Nanobody variants against a Snodgrassella immunity protein

The target is a contact-dependent growth inhibition system immunity protein from Snodgrassella, or possibly one domain of it: MLKIFKALASKDKEPKTKRCNLYILPDNSFIIQGFFYENYSPGFVHSHVRARISEELIPVLLGELVLTITNTTKFIDLKEWAKDHDSYSKAFLSFAGYKNFRRLEKETACVIIKLANNVITITPTEYDRKDGGFSHLVDKEVMCSPDAESIYEHLIPLLKRSNYEHLAS

The starting binder is a nanobody (VHH) of 119 residues: QVQLVESGGGLVQPGGSLRLSCAASGRTFSKTDMNWVRQPPGKGLEWVSGINGKGDRTTYADSVEGRFTIIRDNDKKMVYLQMTSLKTEDTAVYYCARTGGDGHLRPYEGQGTQVTVSS

The site spans a target loop around Asp131, strands carrying Arg19, Tyr23 and Phe134, helices bearing Trp81, His85 and Phe101, and another loop around Ser41. Numbering runs sequentially along each chain and follows no antibody scheme. All structures and effects on binding are computed, so they are presumably sensible estimates but are not measurements.

What do histidine in place of Gly101 and asparagine in place of Asp102 do to the starting binder?

Prediction: Predicted affinity decreases sharply, and the starting design stays. The binder's Gly101 backbone hydrogen-bonds to target Arg19, Phe134 and His136, while its Asp102 bonds to target Arg19, Asn21 and Tyr23. The variant cannot be placed reliably, and neither mutation can be blamed alone.

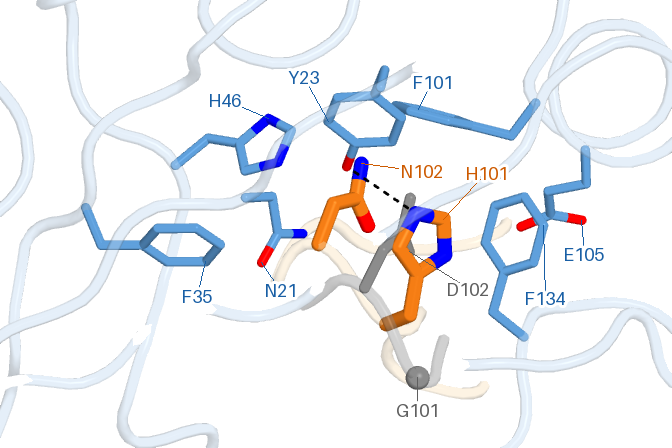
Histidine in place of Gly101 and asparagine in place of Asp102 near target Asn21, Tyr23 and Phe134, with old side chains gray, new ones orange and target residues blue. These views use one predicted model apiece and draw its polar contacts as dashes; the text counts only contacts that most of the models share.

What about serine in place of Thr32 and methionine in place of Leu105?

Prediction: Predicted affinity is essentially unchanged, and neither mutation is kept. Binder position 32 has no stable contact with either side chain. Methionine reaches target Trp81 as well as His85, where leucine rests. Elsewhere, binder Trp47 gains a backbone hydrogen bond to target Ala82, while binder Asp102 loses its bond to target Tyr23, so the changes may cancel.

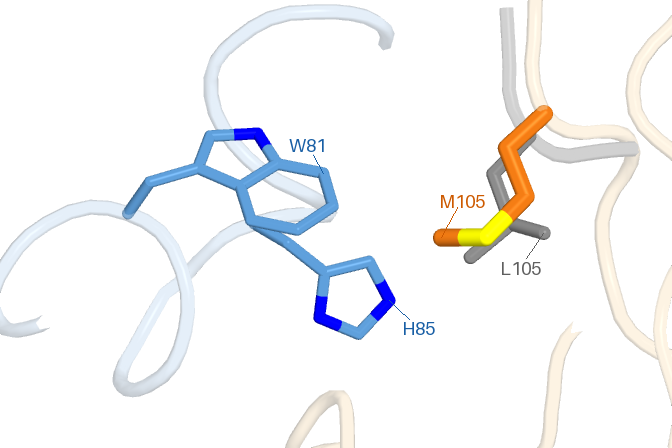
Methionine in place of Leu105, beside target Trp81 and His85.

How does the binder fare with lysine in place of Arg27 and leucine in place of Asp102?

Prediction: The pair is expected to hurt binding badly and is dropped. It removes the arginine that forms a salt bridge with target Asp128 and the carboxylate that hydrogen-bonds to target Tyr23. Either could matter, but the variant has no trustworthy pose to inspect.

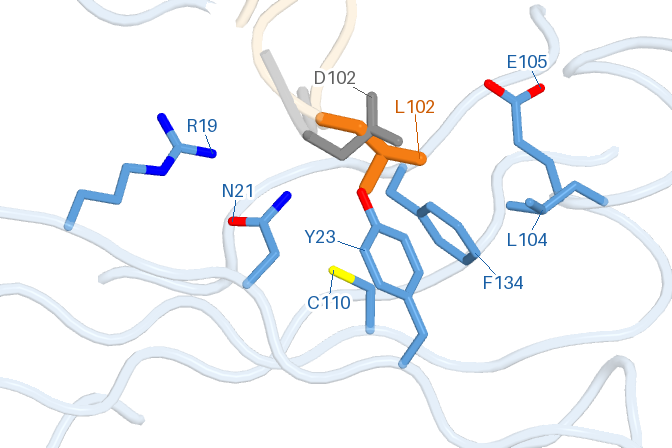
Leucine in place of Asp102, with target Arg19, Asn21, Tyr23 and Phe134.

What follows from glycine in place of Thr28 and lysine in place of Arg106?

Prediction: The predicted effect is about neutral, so the starting design remains the best design so far. Glycine gives up threonine's side-chain contacts with target Asp131 but holds that residue through its backbone. Lysine meets target His85, whereas arginine forms a salt bridge with target Glu105. The binder also sits differently, which makes either mutation hard to judge.

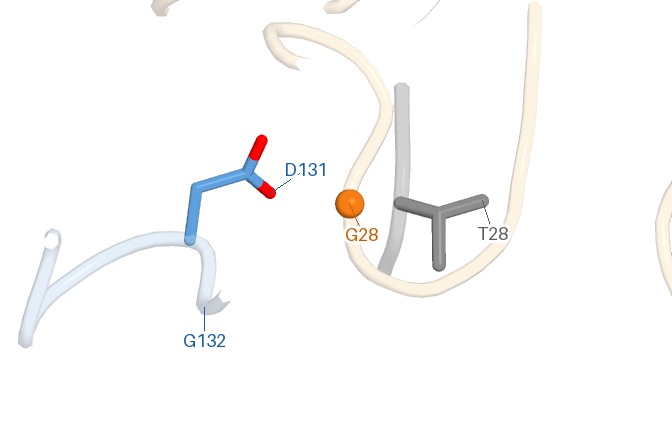
Glycine in place of Thr28 near target Asp131 and Gly132, with the old binder laid onto the new pose.

What happens with threonine in place of Gly100 and phenylalanine in place of His104?

Prediction: Predicted affinity increases, and both mutations are carried forward. Threonine rests against target Gly133, where glycine has no lasting contact. Histidine lies against target Phe101 alone, while phenylalanine also reaches His46, Ser89 and Phe92. A nonpolar ring plausibly suits this largely aromatic pocket, though this trial does not separate the two mutations.

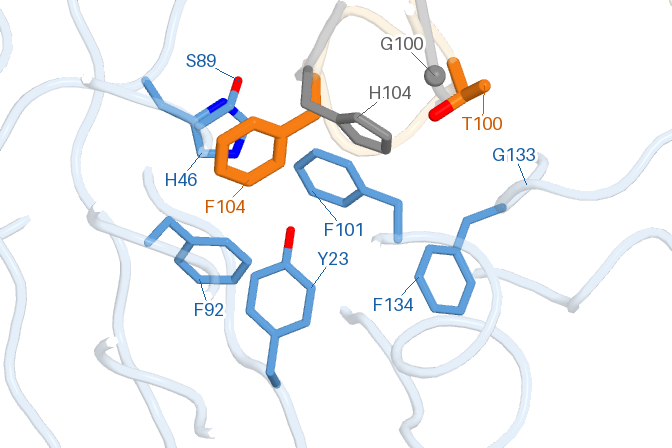
Threonine in place of Gly100 and phenylalanine in place of His104, with target His46, Phe92, Phe101 and Gly133.

What is the effect of arginine in place of Asp102?

Prediction: This mutation is predicted to impair binding severely and is not kept. Aspartate hydrogen-bonds to target Tyr23 and lies against Phe134, with its backbone held by Arg19 and Asn21. Arginine yields no dependable pose. A long, positive side chain may fit poorly so close to target Arg19.

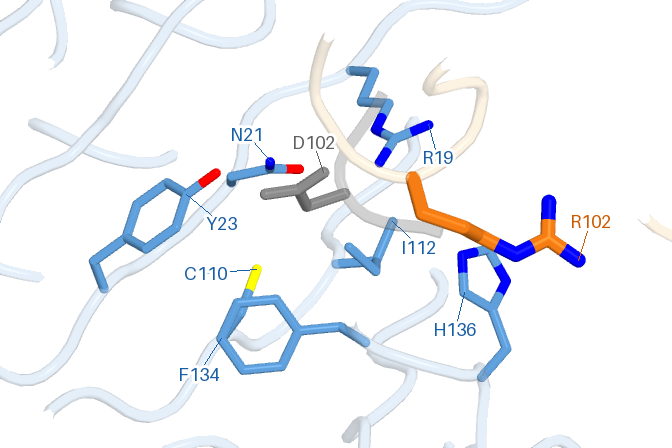
Arginine in place of Asp102, laid onto the earlier design's pose near target Arg19, Tyr23 and Phe134.

How do glutamine in place of Thr59 and histidine in place of Phe104 compare with the best design so far?

Prediction: The predicted effect is negative, and both are set aside. Glutamine trades threonine's contact with target Ser41 for Tyr40 and Leu78. Histidine keeps target Phe101 and hydrogen-bonds to Glu105, but loses His46, Ser89 and Phe92. The emptier pocket is a likely cause, although glutamine may contribute.

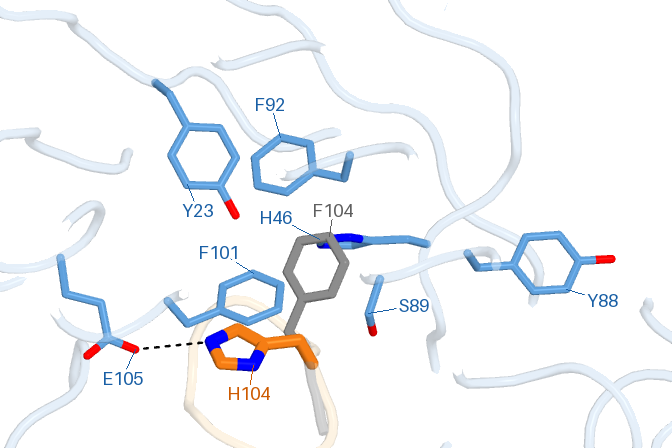
Histidine in place of Phe104, among target His46, Phe92, Phe101 and Glu105.

And methionine in place of Phe104?

Prediction: Predicted affinity decreases, so phenylalanine stays. Methionine still touches target His46, Ser89 and Phe101 but misses Phe92. This lone mutation suggests that being nonpolar is not enough here, and that a broad, rigid ring fills the pocket better than a flexible chain.

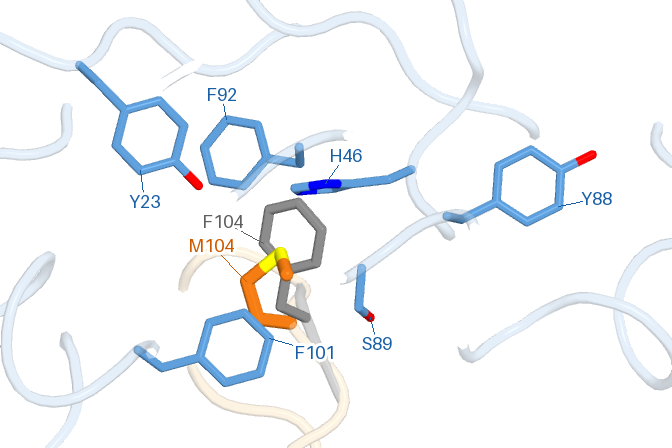
Methionine in place of Phe104, among target His46, Ser89, Phe92 and Phe101.

What comes of isoleucine in place of Thr58 and asparagine in place of Gly101?

Prediction: A large decrease in affinity is predicted, and the pair is discarded. Binder Thr58 only grazes target Tyr40 and Ser41, and isoleucine makes no consistent contact. Asparagine keeps the backbone bond to target Arg19 and leans on His136, but loses glycine's hydrogen bonds to Phe134 and His136. A side chain here may push the binder's backbone off the target strand.

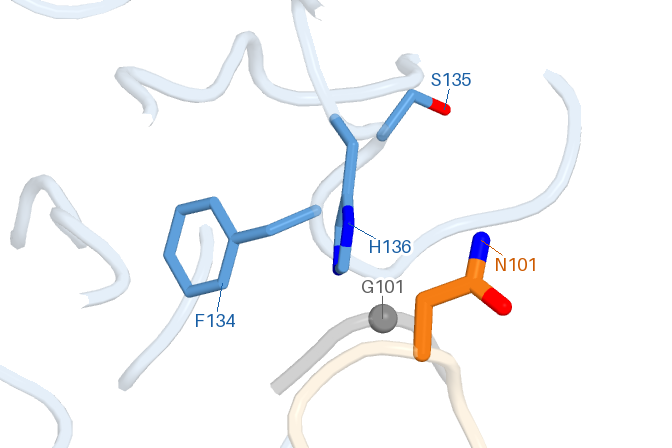
Asparagine in place of Gly101, beside target Phe134, Ser135 and His136.

What if the binder has valine in place of Arg27 and histidine in place of Asp102?

Prediction: The predicted effect is strongly negative, and neither is kept. Valine cannot form arginine's salt bridge with target Asp128, and histidine puts a bulky ring where aspartate bonds to target Tyr23. No reliable pose emerges, as with the other replacements of binder Asp102, which points toward that position without clearing valine.

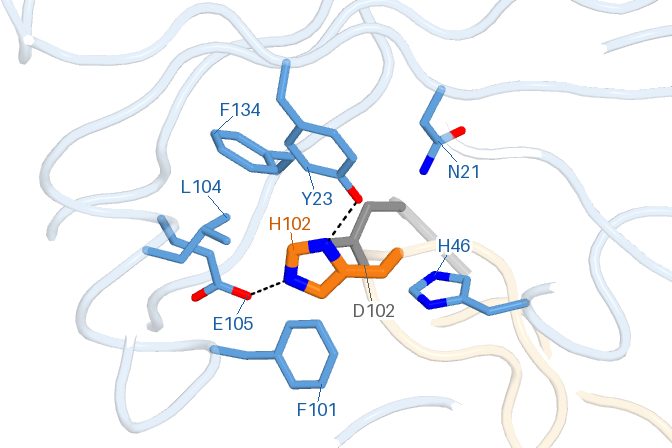
Histidine in place of Asp102, near target Asn21, Tyr23 and Phe134.

What does valine in place of Gly101 do?

Prediction: It is expected to hurt binding, so glycine stays. Valine presses against target Phe134 and His136, but the backbone hydrogen bonds to them disappear, leaving the one to Arg19. Binder Thr28 also loses its bonds to target Asp131. As with asparagine, side-chain packing seems a poor exchange for glycine's close backbone approach.

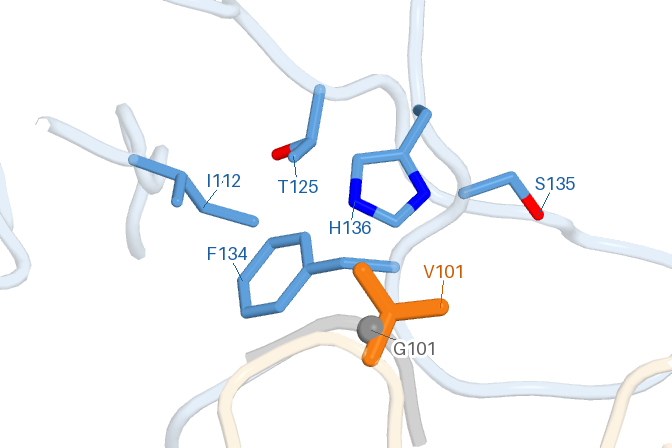
Valine in place of Gly101, beside target Phe134, Ser135 and His136.

How about glutamine in place of Arg57 and alanine in place of Thr100?

Prediction: Together they are predicted to impair binding and are left behind. At binder position 57, both side chains merely brush the target loop around Asn39 and Ser41. Alanine loses threonine's packing against target Gly133. That is the clearer structural loss, but the trial does not isolate it.

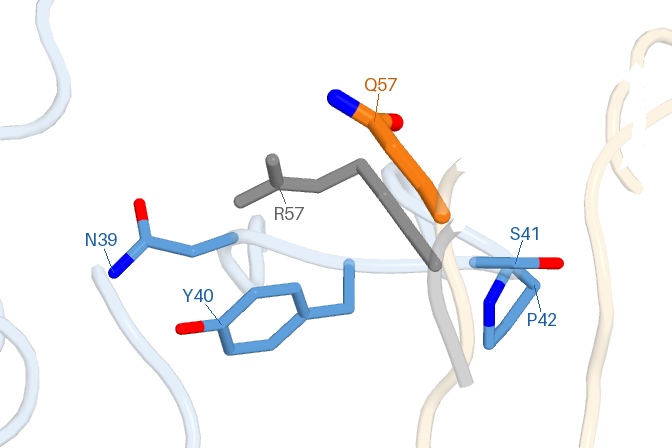
Glutamine in place of Arg57, near target Asn39, Tyr40 and Ser41.

What changes with arginine in place of Thr32?

Prediction: Arginine is predicted to improve binding and joins the best design so far. Threonine has no persistent contact, whereas arginine hydrogen-bonds to target Ser135 and the backbone of Gly132 and Phe134. Its length and hydrogen-bond donors probably let it span a gap that threonine and serine cannot.

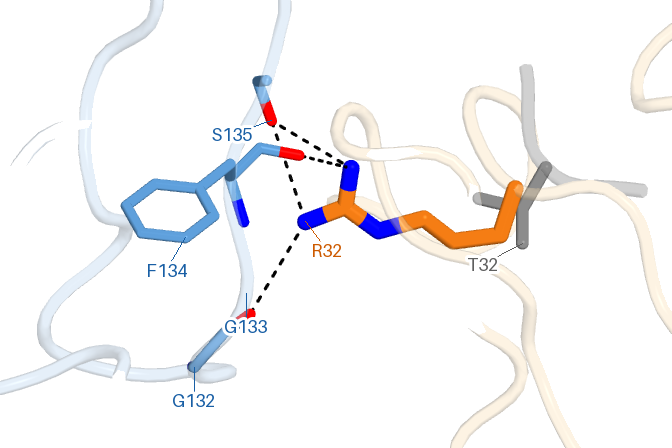
Arginine in place of Thr32, with target Gly132, Phe134 and Ser135.

What results from serine in place of Asn52 and aspartate in place of Arg106?

Prediction: Predicted affinity decreases greatly, and both are rejected. Serine loses only a glancing contact with target Ser41. Aspartate gives up arginine's salt bridge to target Glu105 and its packing against Phe101, and just skims Arg102. Putting a negative charge near that glutamate is the likelier cause, especially as the earlier variant with a positive lysine is tolerated.

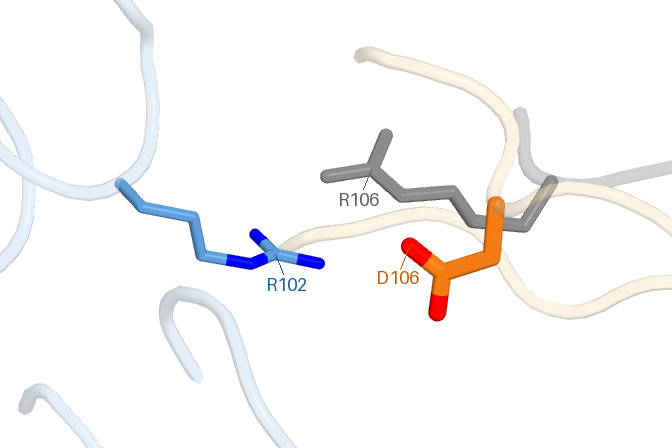
Aspartate in place of Arg106 near target Arg102, with the old binder laid onto the new pose.

How does asparagine in place of Gly26 affect the design?

Prediction: It is expected to hurt binding a great deal, and glycine is retained. Asparagine lies more fully against target Asp131, but binder Val2 loses its backbone bond to that residue and binder Thr28 its packing there. Binder Arg27 also comes close to the like charge of target Lys130. Glycine may allow a loop shape that keeps these neighbors in position.

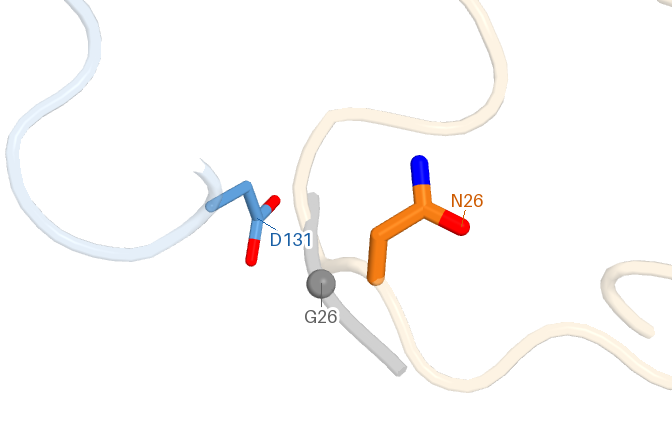
Asparagine in place of Gly26, beside target Asp131.

What do glutamine in place of Lys31 and isoleucine in place of Leu105 do?

Prediction: The pair is expected to help binding, and both are carried forward. Glutamine hydrogen-bonds to target Ser135, which lysine hardly reaches. Leucine at this stage only brushes target His85, Ser89 and Phe101, whereas isoleucine settles against Trp81. The polar bond, the nonpolar packing or both could account for the gain.

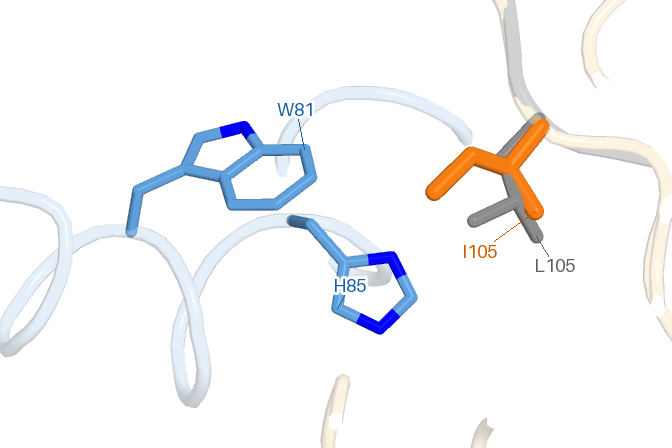
Isoleucine in place of Leu105, beside target Trp81 and His85.

What happens with aspartate in place of Thr28 and valine in place of Ile105?

Prediction: The predicted effect is negative, so neither is adopted. Valine contacts target His85 as well as Trp81, but aspartate loses threonine's hold on target Asp131, and binder Arg32 loses its hydrogen bonds to the target. Since the variant with glycine at position 28 is tolerated, repulsion between the aspartates seems a better explanation than the absence of threonine.

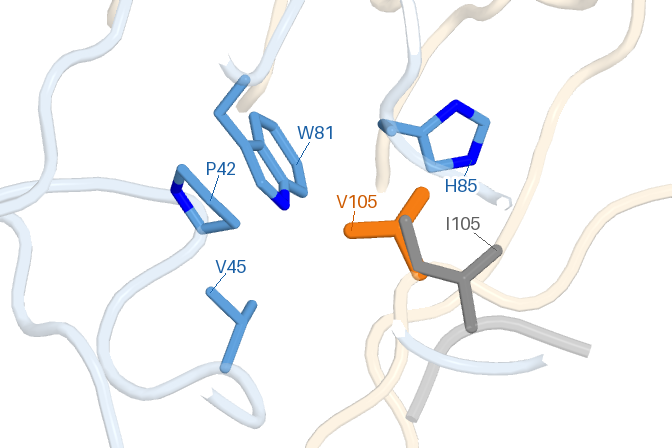
Valine in place of Ile105, near target Trp81 and His85.

What about phenylalanine in place of Arg57?

Prediction: Predicted affinity decreases, and arginine stays. Its hydrogen bond to the backbone of target Asn39 gives way to ring packing against Tyr40 and Ser41. The new packing may not repay the lost polar contact, though the contacts alone do not settle why.

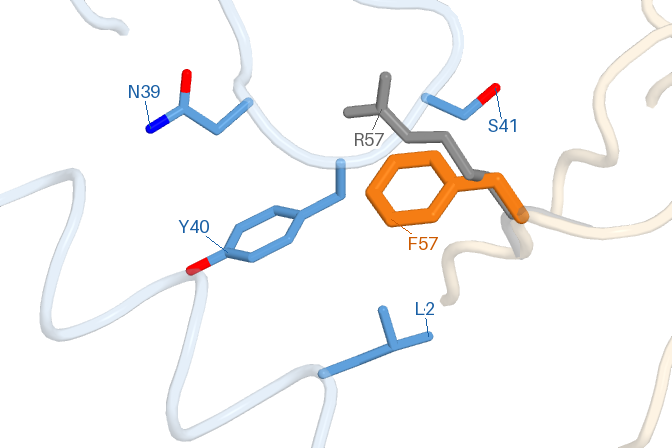
Phenylalanine in place of Arg57, near target Asn39, Tyr40 and Ser41.

The best design overall carries the new residues Gln31, Arg32, Thr100, Phe104 and Ile105. Its interface is modelled with confidence, and it is predicted to bind far better than the start: QVQLVESGGGLVQPGGSLRLSCAASGRTFSQRDMNWVRQPPGKGLEWVSGINGKGDRTTYADSVEGRFTIIRDNDKKMVYLQMTSLKTEDTAVYYCARTTGDGFIRPYEGQGTQVTVSS

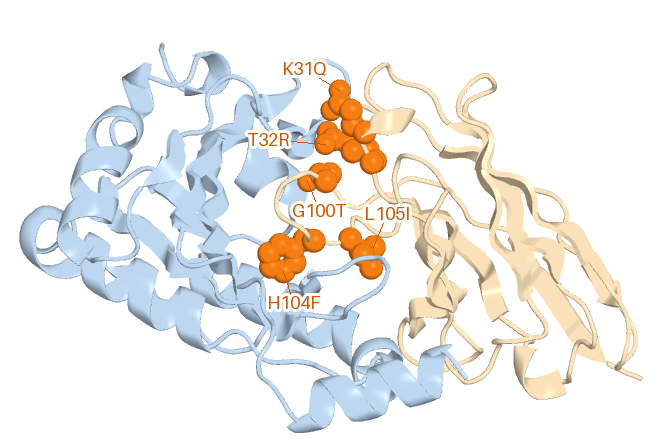
The whole final complex, with the target pale blue, the binder pale orange and the side chains that differ from the start as orange spheres.

The predictions favor a binder whose loop from position 100 to 106 fits the target closely. Binder Gly101 lets the backbone bond to the target strand at Phe134 and His136, and binder Asp102 engages target Asn21 and Tyr23. Every variant replacing either is predicted to bind less well. Binder position 104 does best with a nonpolar aromatic ring among target His46, Phe92 and Phe101, and position 106 with a positive side chain, arginine pairing with target Glu105. Binder Thr100 and Ile105 add packing against target Gly133 and Trp81 respectively, though the support for each comes only from paired mutations.

Along the target stretch from Asp128 to Ser135, the predictions favor polar partners: binder Arg27 for a salt bridge, and Thr28, Gln31 and especially the long Arg32 for hydrogen bonds. Binder Trp47 against target Trp81 and its neighbors, and binder Arg98 against the target's Asp131 loop, also carry the modelled interface, but no trial tests them.

On the binder, the predictions argue against adding side chains at Gly26 or Gly101, against phenylalanine at position 57 and, less directly, against negative charges at 28 and 106. Extra packing is not expected to help where it costs backbone hydrogen bonds.